Variants of a minibinder against a bacterial DUF7668 domain-containing protein

The target was a bacterial DUF7668 domain-containing protein.

Target sequence: MSSEAADIPALRDGSTERPIPSAWRPLIREICGALARGDHGLSTIDAPHLEPVSAATAAHTRDSVRDYGATLVELPEQSWESSVCIWQGSRWTALVDLWSAEEGRSDLVLSLLVTPLDAGENEFRFEVHMVYTP

Starting binder sequence: MPPITKEELKAFLTLTYNGLAAPVPFAKEFHKKVRVYAAEHGKEATFRLFKSIFDELFPEVPDGEADEHVARVLRYIIH

Folding the sequences together gives this model.
């Protein structure tokens, strides 16, 4: 089912893997697009609720993609079918399956930390944790 | 492709059970070997292989927790 047809909420229901909330998907697509362009520091994204990416994190992401040998592509709709988020008690971990030109779905995962903002239920702060192979 | 070695499987399970990521080149190659094994022997045989090595590594872990960890690991690798 297309994510366009459904509003997928951000649930705080414990250790259950849930689909990526609809509200997070536009920014996650922007992040993955930046990664596909080789922008591992996300310097081309202008989003007020995205934490700056440290040099160390950007270097780790670069190294992970290089060592894997992937040519990352824009995130396709199929990634929402397998990508998950997990409420960790004060914030979510989002695990986004990255896609490559060579394989389609790769073994690389983008891990994001997503924190609800006190100002509103629909506002979230995003931080890149890492790109890794689980 | 060389088959999965006991050493590789022990290393992978030790890292993942301790909440650590395996180095990317190792993990990528390991995933491919696991998929080849699963295609040849089936998912159930793959689970039993992983579980037998997990139980060697962590004999104190309750069986339900061990089963859950192995199942989760294989869910990420195989699909």
């Amino acid at each position: 089912m297309s994510s366009e047809a459904a509003d997928i909420p951000a649930l705080r229901d414990g250790s259950t893997e849930r689909p990526i909330p609809s509200a997070w998907r536009p920014l996650i697509r922007e992040i993955c697009g930046a990664l596909a362009r080789g922008d591992h520091g996300l310097s081309t994204i202008d989003a007020p609720h995205l934490e700056p990416v440290s040099a160390a994190t950007a270097a780790h992401t670069r190294d992970s993609v290089r060592d894997y040998g992937a040519t990352l592509v824009e995130l396709p709709e199929q990634s929402w079918e397998s990508s998950v988020c997990i409420w960790q008690g004060s914030r979510w971990t989002a695990l986004v399956d990255l896609w490559s030109a060579e394989e389609g779905r790769s073994d690389l995962v983008l891990s994001l930390l997503v924190t609800p903002l006190d100002a509103g239920e629909n506002e979230f702060r995003f931080e890149v944790h890492m790109v890794y192979t689980p | 492709m060389p088959p999965i070695t006991k050493e590789e499987l022990k290393a992978f399970l030790t890292l993942t059970y301790n909440g650590l990521a395996a180095p990317v080149p190792f993990a990528k190659e390991f995933h491919k070997k696991v998929r080849v094994y699963a295609a040849e022997h089936g998912k159930e045989a793959t689970f039993r292989l992983f579980k037998s090595i997990f139980d060697e590594l962590f004999p104190e872990v309750p069986d339900g927790e061990a089963d859950e960890h192995v199942a989760r690991v294989l869910r990420y690798i195989i699909h």

All structures and changes in binding described here were computed, not measured.

In round 1, the binder mutation K28Y came out level with the starting design in the prediction. K28, in helix 2, had rested against target Y68 and hydrogen-bonded to its backbone. The tyrosine instead met target M130 and Y132, with the binder in a different pose. The new packing may have offset the loss, but the starting design remained the current lead.

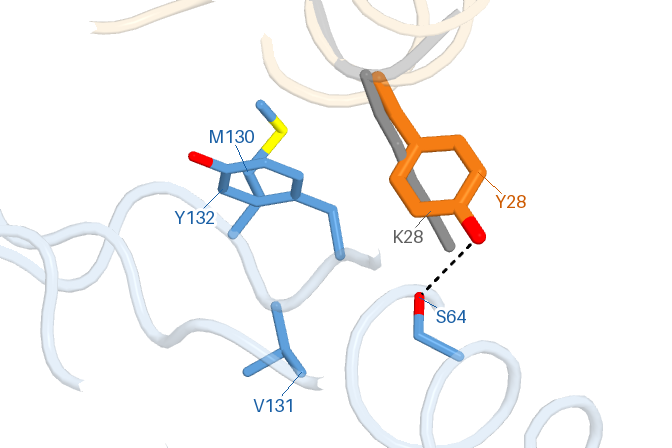
K28Y near target S64, M130 and Y132, with the old binder overlaid on the new pose, the old side chain gray, the new one orange and target residues blue. Only one of the repeated predictions is pictured each time, with dashes for its possible hydrogen bonds; some don't hold up in repeat predictions, and the text doesn't count them.

Round 2 tested V24Y, which was predicted to be very harmful. V24, also in helix 2, had nestled against target S64, D67 and Y68, whereas the variant could not be placed reliably. An aromatic ring was probably too large for this site.

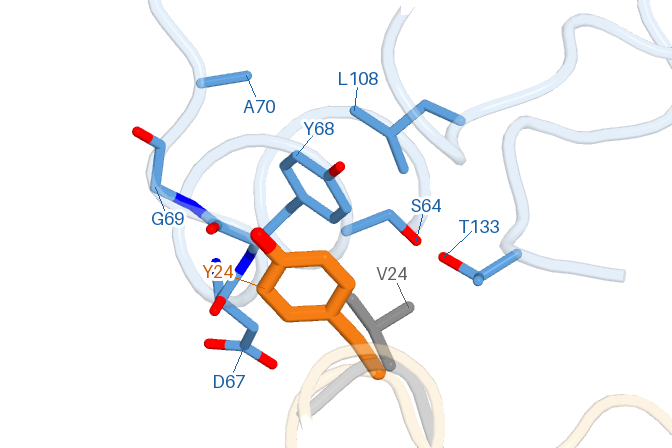
V24Y overlaid on the earlier pose, with target S64, D67 and Y68.

R35W, in round 3, fell far behind in the prediction. The helix 2 arginine had formed a salt bridge with target D107, which a neutral, bulky tryptophan cannot reproduce. That loss may explain why the variant's binding mode was uncertain.

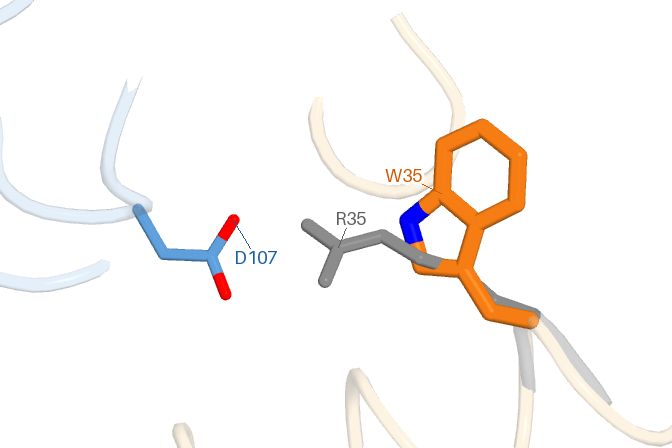
R35W overlaid on the earlier pose, beside target D107.

In round 4, V24E was predicted to be strongly harmful. No dependable complex emerged. Glutamate would bring a negative charge next to target D67, so repulsion and the cost of burying a carboxylate were both plausible causes.

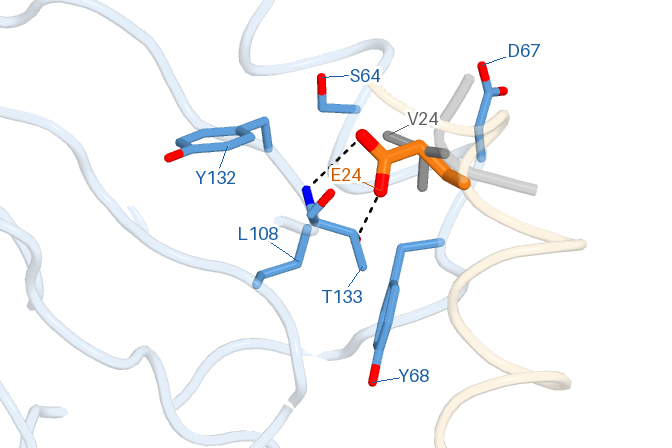
V24E among target S64, D67, Y68 and T133.

Round 5 introduced F12R, which came out behind in the prediction. F12, in helix 1, had lain against P134, the target's last residue. Aromatic rings stack well on proline, and a flexible arginine may have been a poor substitute, although its placement was too uncertain to confirm this.

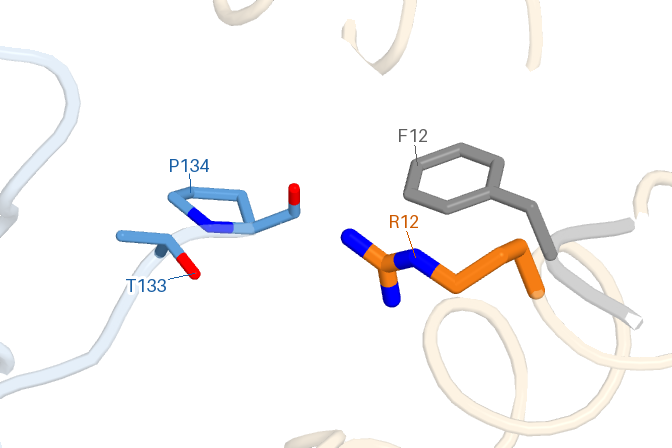
F12R near target T133 and P134.

V24R/R75Y, in round 6, was predicted to do severe harm. It put a long, charged side chain in the valine's site and removed the salt bridge from R75, in helix 4, to target E17. The variant had no well-defined pose, and the two effects could not be separated.

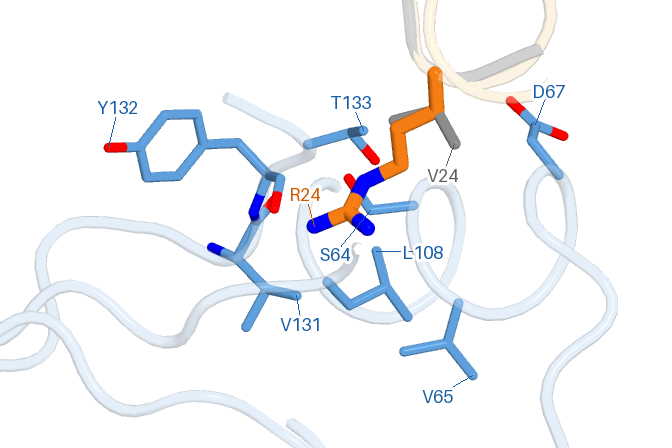
V24R overlaid on the earlier pose, with target S64, D67 and Y132.

With H31M in round 7, the binder dropped far behind in the prediction. H31, in helix 2, had pressed against target D107 and hydrogen-bonded to both that residue and the backbone of target P134. Methionine offers similar bulk without comparable hydrogen bonding, a likely reason that the variant was not docked convincingly.

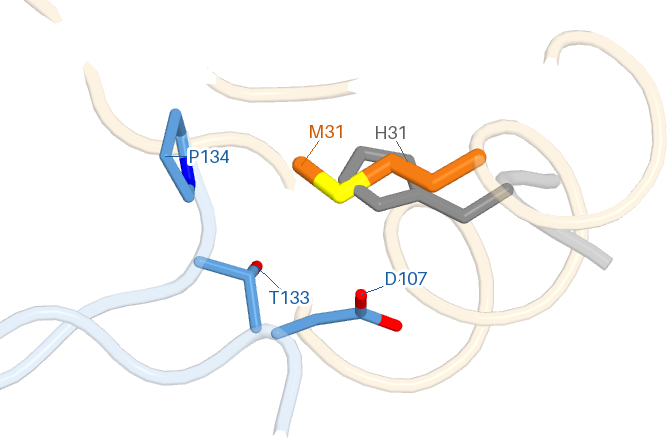
H31M beside target D107, T133 and P134.

The round 8 mutation, A21R, was predicted to be highly harmful. A21, in a binder loop, had touched target Y132, and its replacement left the pose unresolved. Arginine was presumably too long or too polar for this patch.

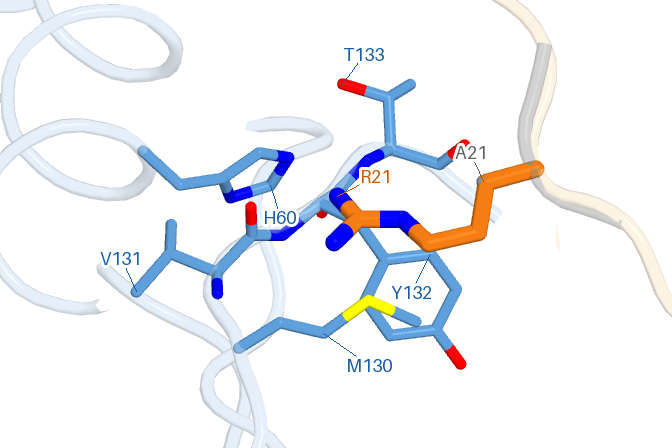
A21R overlaid on the earlier pose, with target H60, M130 and Y132.

Round 9 tested F12D/A27L, which finished far behind in the prediction. F12 had contacted target P134, and A27, in helix 2, had sat against target T133. Aspartate removed a ring while leucine may have crowded a close fit, but without a trustworthy pose neither could be singled out. The starting design was still the current lead.

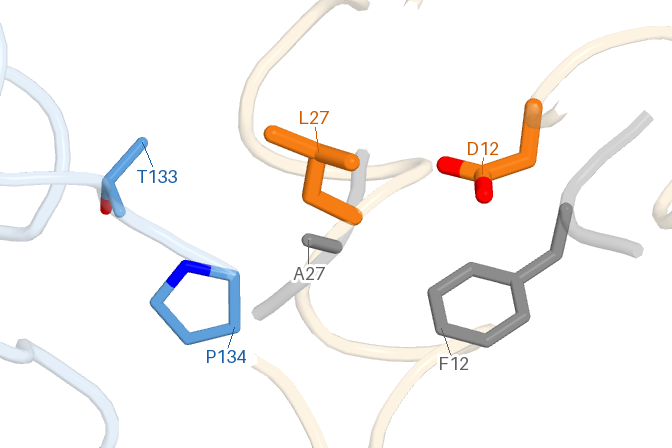
F12D/A27L with target T133 and P134.

In round 10, Y76R came out ahead in the prediction and became the current lead. The helix 4 arginine leaned on target P134 as the tyrosine had, and binder H31 gained packing against the same proline. A positive charge may have suited the acidic target residues nearby, although the contact changes alone explained little.

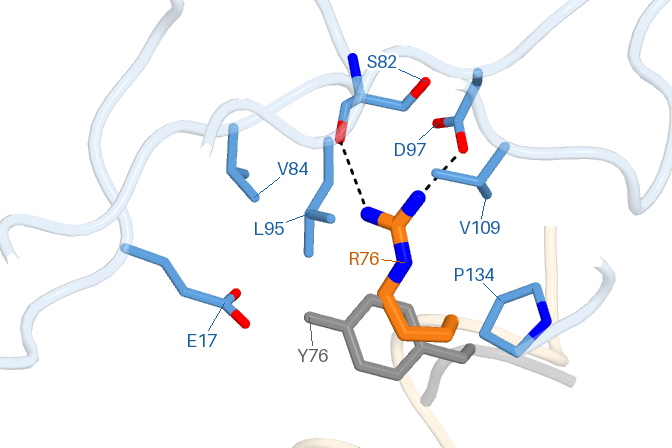
Y76R with target E17, V84, L95, D97 and P134.

H31Y/R35K, added to the Y76R design in round 11, was predicted to be harmful. K35 preserved the salt bridge to target D107. Y31 still touched D107 and bonded to the backbone of target P134, but lost the hydrogen bond to D107 and the packing against P134. Binder F12 also left P134, and binder R72 lost its hydrogen bond to the backbone of target S15. Together, the mutations appeared to loosen the fit beyond their own positions.

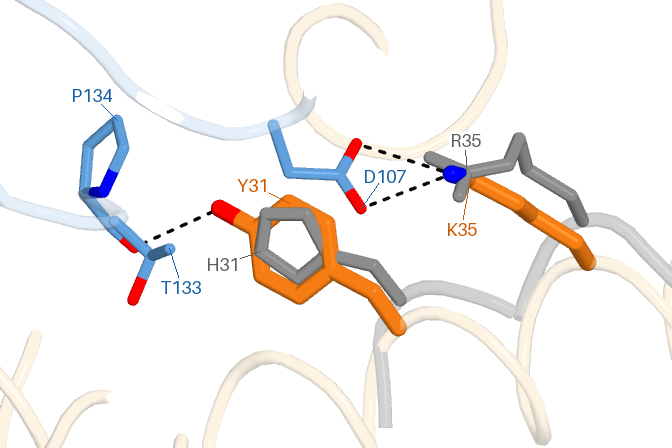
H31Y/R35K beside target D107, T133 and P134.

In round 12, R76Q landed far behind the current lead in the prediction. Arginine had packed against target P134, whereas the glutamine variant had no reliable placement. Shorter and uncharged, glutamine may have supplied neither the reach and charge of arginine nor the broad surface of tyrosine.

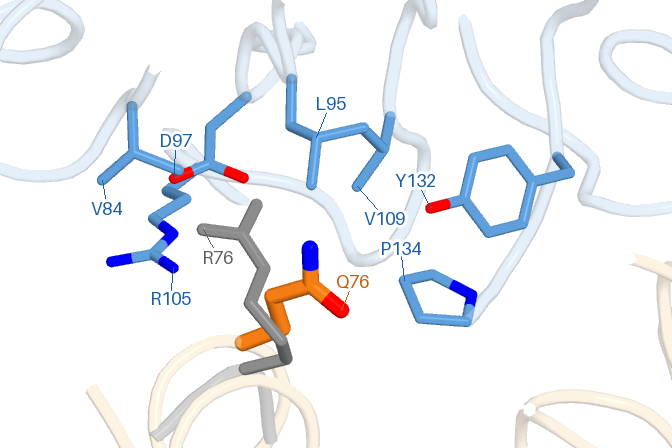
R76Q with target V84, L95, D97 and P134.

Round 13 brought L9I/F12H, which was predicted to be helpful, and both mutations joined Y76R in the current lead. H12 replaced the phenylalanine's packing against target P134 with a hydrogen bond to its backbone, and binder H31 gained contact with target T133. Position 9, also in helix 1, made no consistent target contact as either residue. The new hydrogen bond was a plausible explanation, but neither mutation was tested alone.

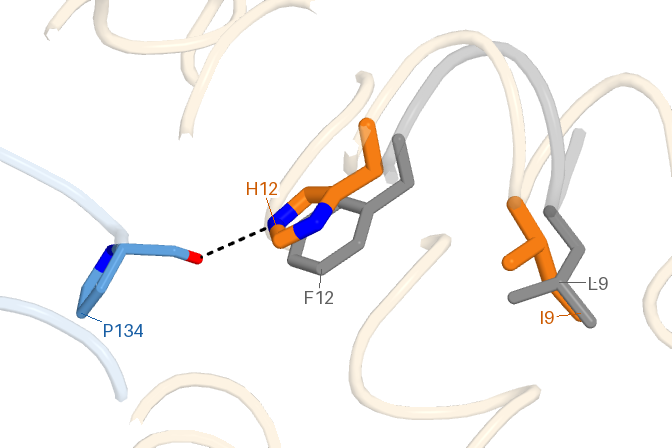
L9I/F12H with target P134.

A21V moved the binder ahead in the prediction in round 14 and was carried forward. Alanine had reached only target Y132, while valine also met target M130, and binder R72 gained packing against target E17. A small branched side chain seemed to fill out a hydrophobic patch that had not accepted arginine.

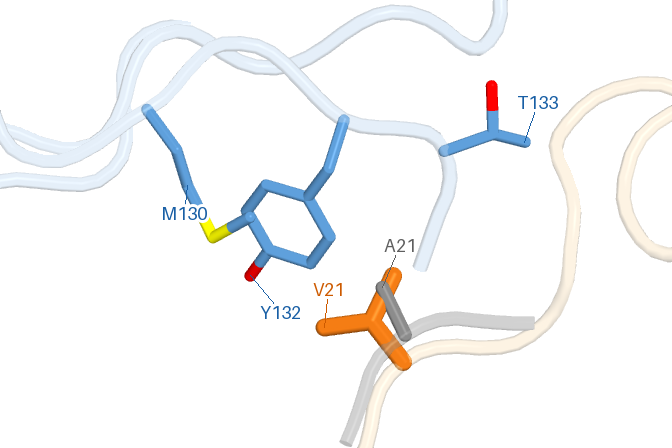
A21V beside target M130, Y132 and T133.

For round 15, K28R/E68R was predicted to be harmful. R28 kept the lysine's contacts with target Y68 and added a salt bridge to target E103. Binder position 68, in helix 4, had no persistent target contact before or after. Elsewhere, binder H79 lost its hydrogen bond to target R105, which may have outweighed the new salt bridge, though the responsible mutation was unclear.

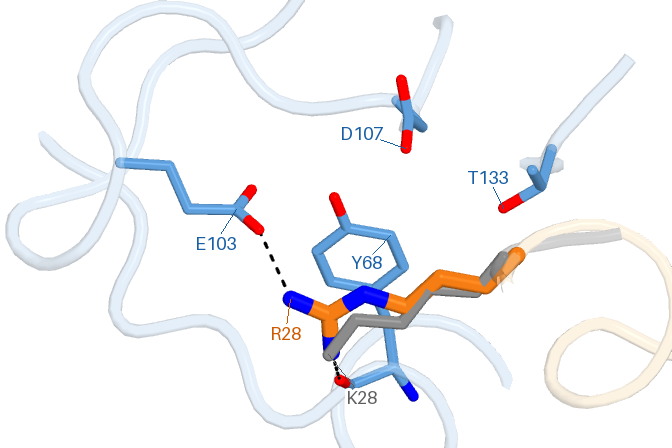
K28R with target Y68, E103 and D107.

V21A/V24S, in round 16, trailed far behind in the prediction. Returning to alanine gave up target M130. S24 retained target Y68 and hydrogen-bonded to target T133, but no longer touched S64 or D67. Binder H12 lost its bond to target P134, and binder H79 switched its hydrogen bond from target R105 to D107. The drop exceeded the gain in round 14, suggesting that serine's polar contact did not make up for valine's packing.

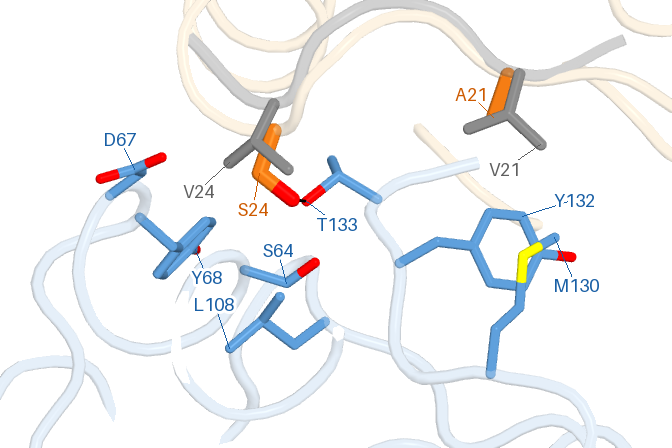
V21A/V24S with target S64, D67, Y68, M130, Y132 and T133.

Round 17 tested V24E/R75M, which was predicted to be very harmful. E24 touched target D67 and hydrogen-bonded to the side chain and backbone of target T133, but gave up S64 and Y68. M75 only grazed target E17, the arginine's former salt-bridge partner. Binder H12 and H79 also lost their hydrogen bonds to target P134 and R105, respectively. Since V24E alone had fared badly in round 4, the cost of R75M remained uncertain.

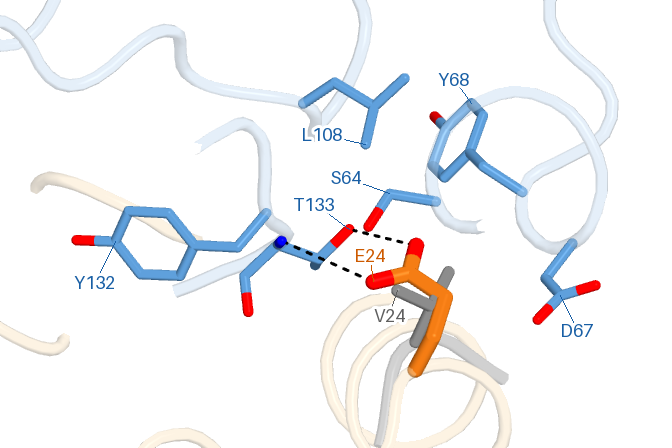
V24E with target S64, D67, Y68 and T133.

In round 18, R72L was predicted to be harmless but offered no clear gain, leaving the current lead unchanged. R72, in helix 4, had hydrogen-bonded to the backbone of target S15 and formed both packing and a salt bridge with target E17, which leucine merely brushed. Binder R75 and R76 also paired with E17 in the current lead, perhaps making R72 dispensable.

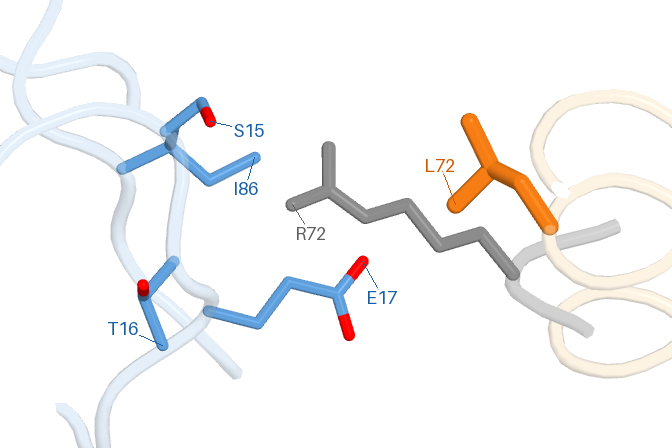
R72L near target S15, T16, E17 and I86.

The best design overall carried L9I/F12H/A21V/Y76R. It came out far ahead of the starting design in the prediction, with a confidently modelled interface.

Final binder sequence: MPPITKEEIKAHLTLTYNGLVAPVPFAKEFHKKVRVYAAEHGKEATFRLFKSIFDELFPEVPDGEADEHVARVLRRIIH

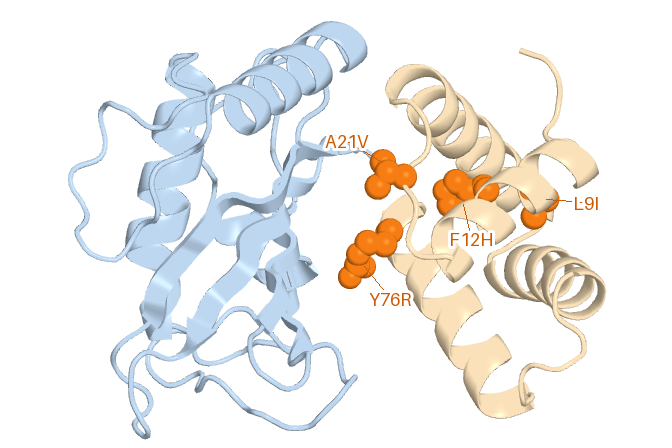
The final complex, with the target pale blue, the binder pale orange and the L9I/F12H/A21V/Y76R side chains as orange spheres.

Against this target, the predictions favored compact hydrophobic side chains at binder positions 21 and 24, with V21 against target M130 and Y132 and V24 against target S64, D67 and Y68. They also favored H31 for hydrogen bonding to target D107 and the P134 backbone, supported by the R35 salt bridge to D107. Arginine was preferred at binder position 76, where it finally reached both target E17 and P134. A ring seemed to suit binder position 12, with histidine, tested alongside I9, doing best. Binder A27, K28, R75 and H79 completed the interface together with R72, although positions 28 and 72 each tolerated a substitution.

The predictions disfavored bulky or charged residues at binder position 24, and probably serine too, as well as arginine at 12 or 21, methionine at 31, tryptophan at 35 and glutamine at 76. Variants that gained a hydrogen bond or salt bridge could still fall behind when established contacts were lost.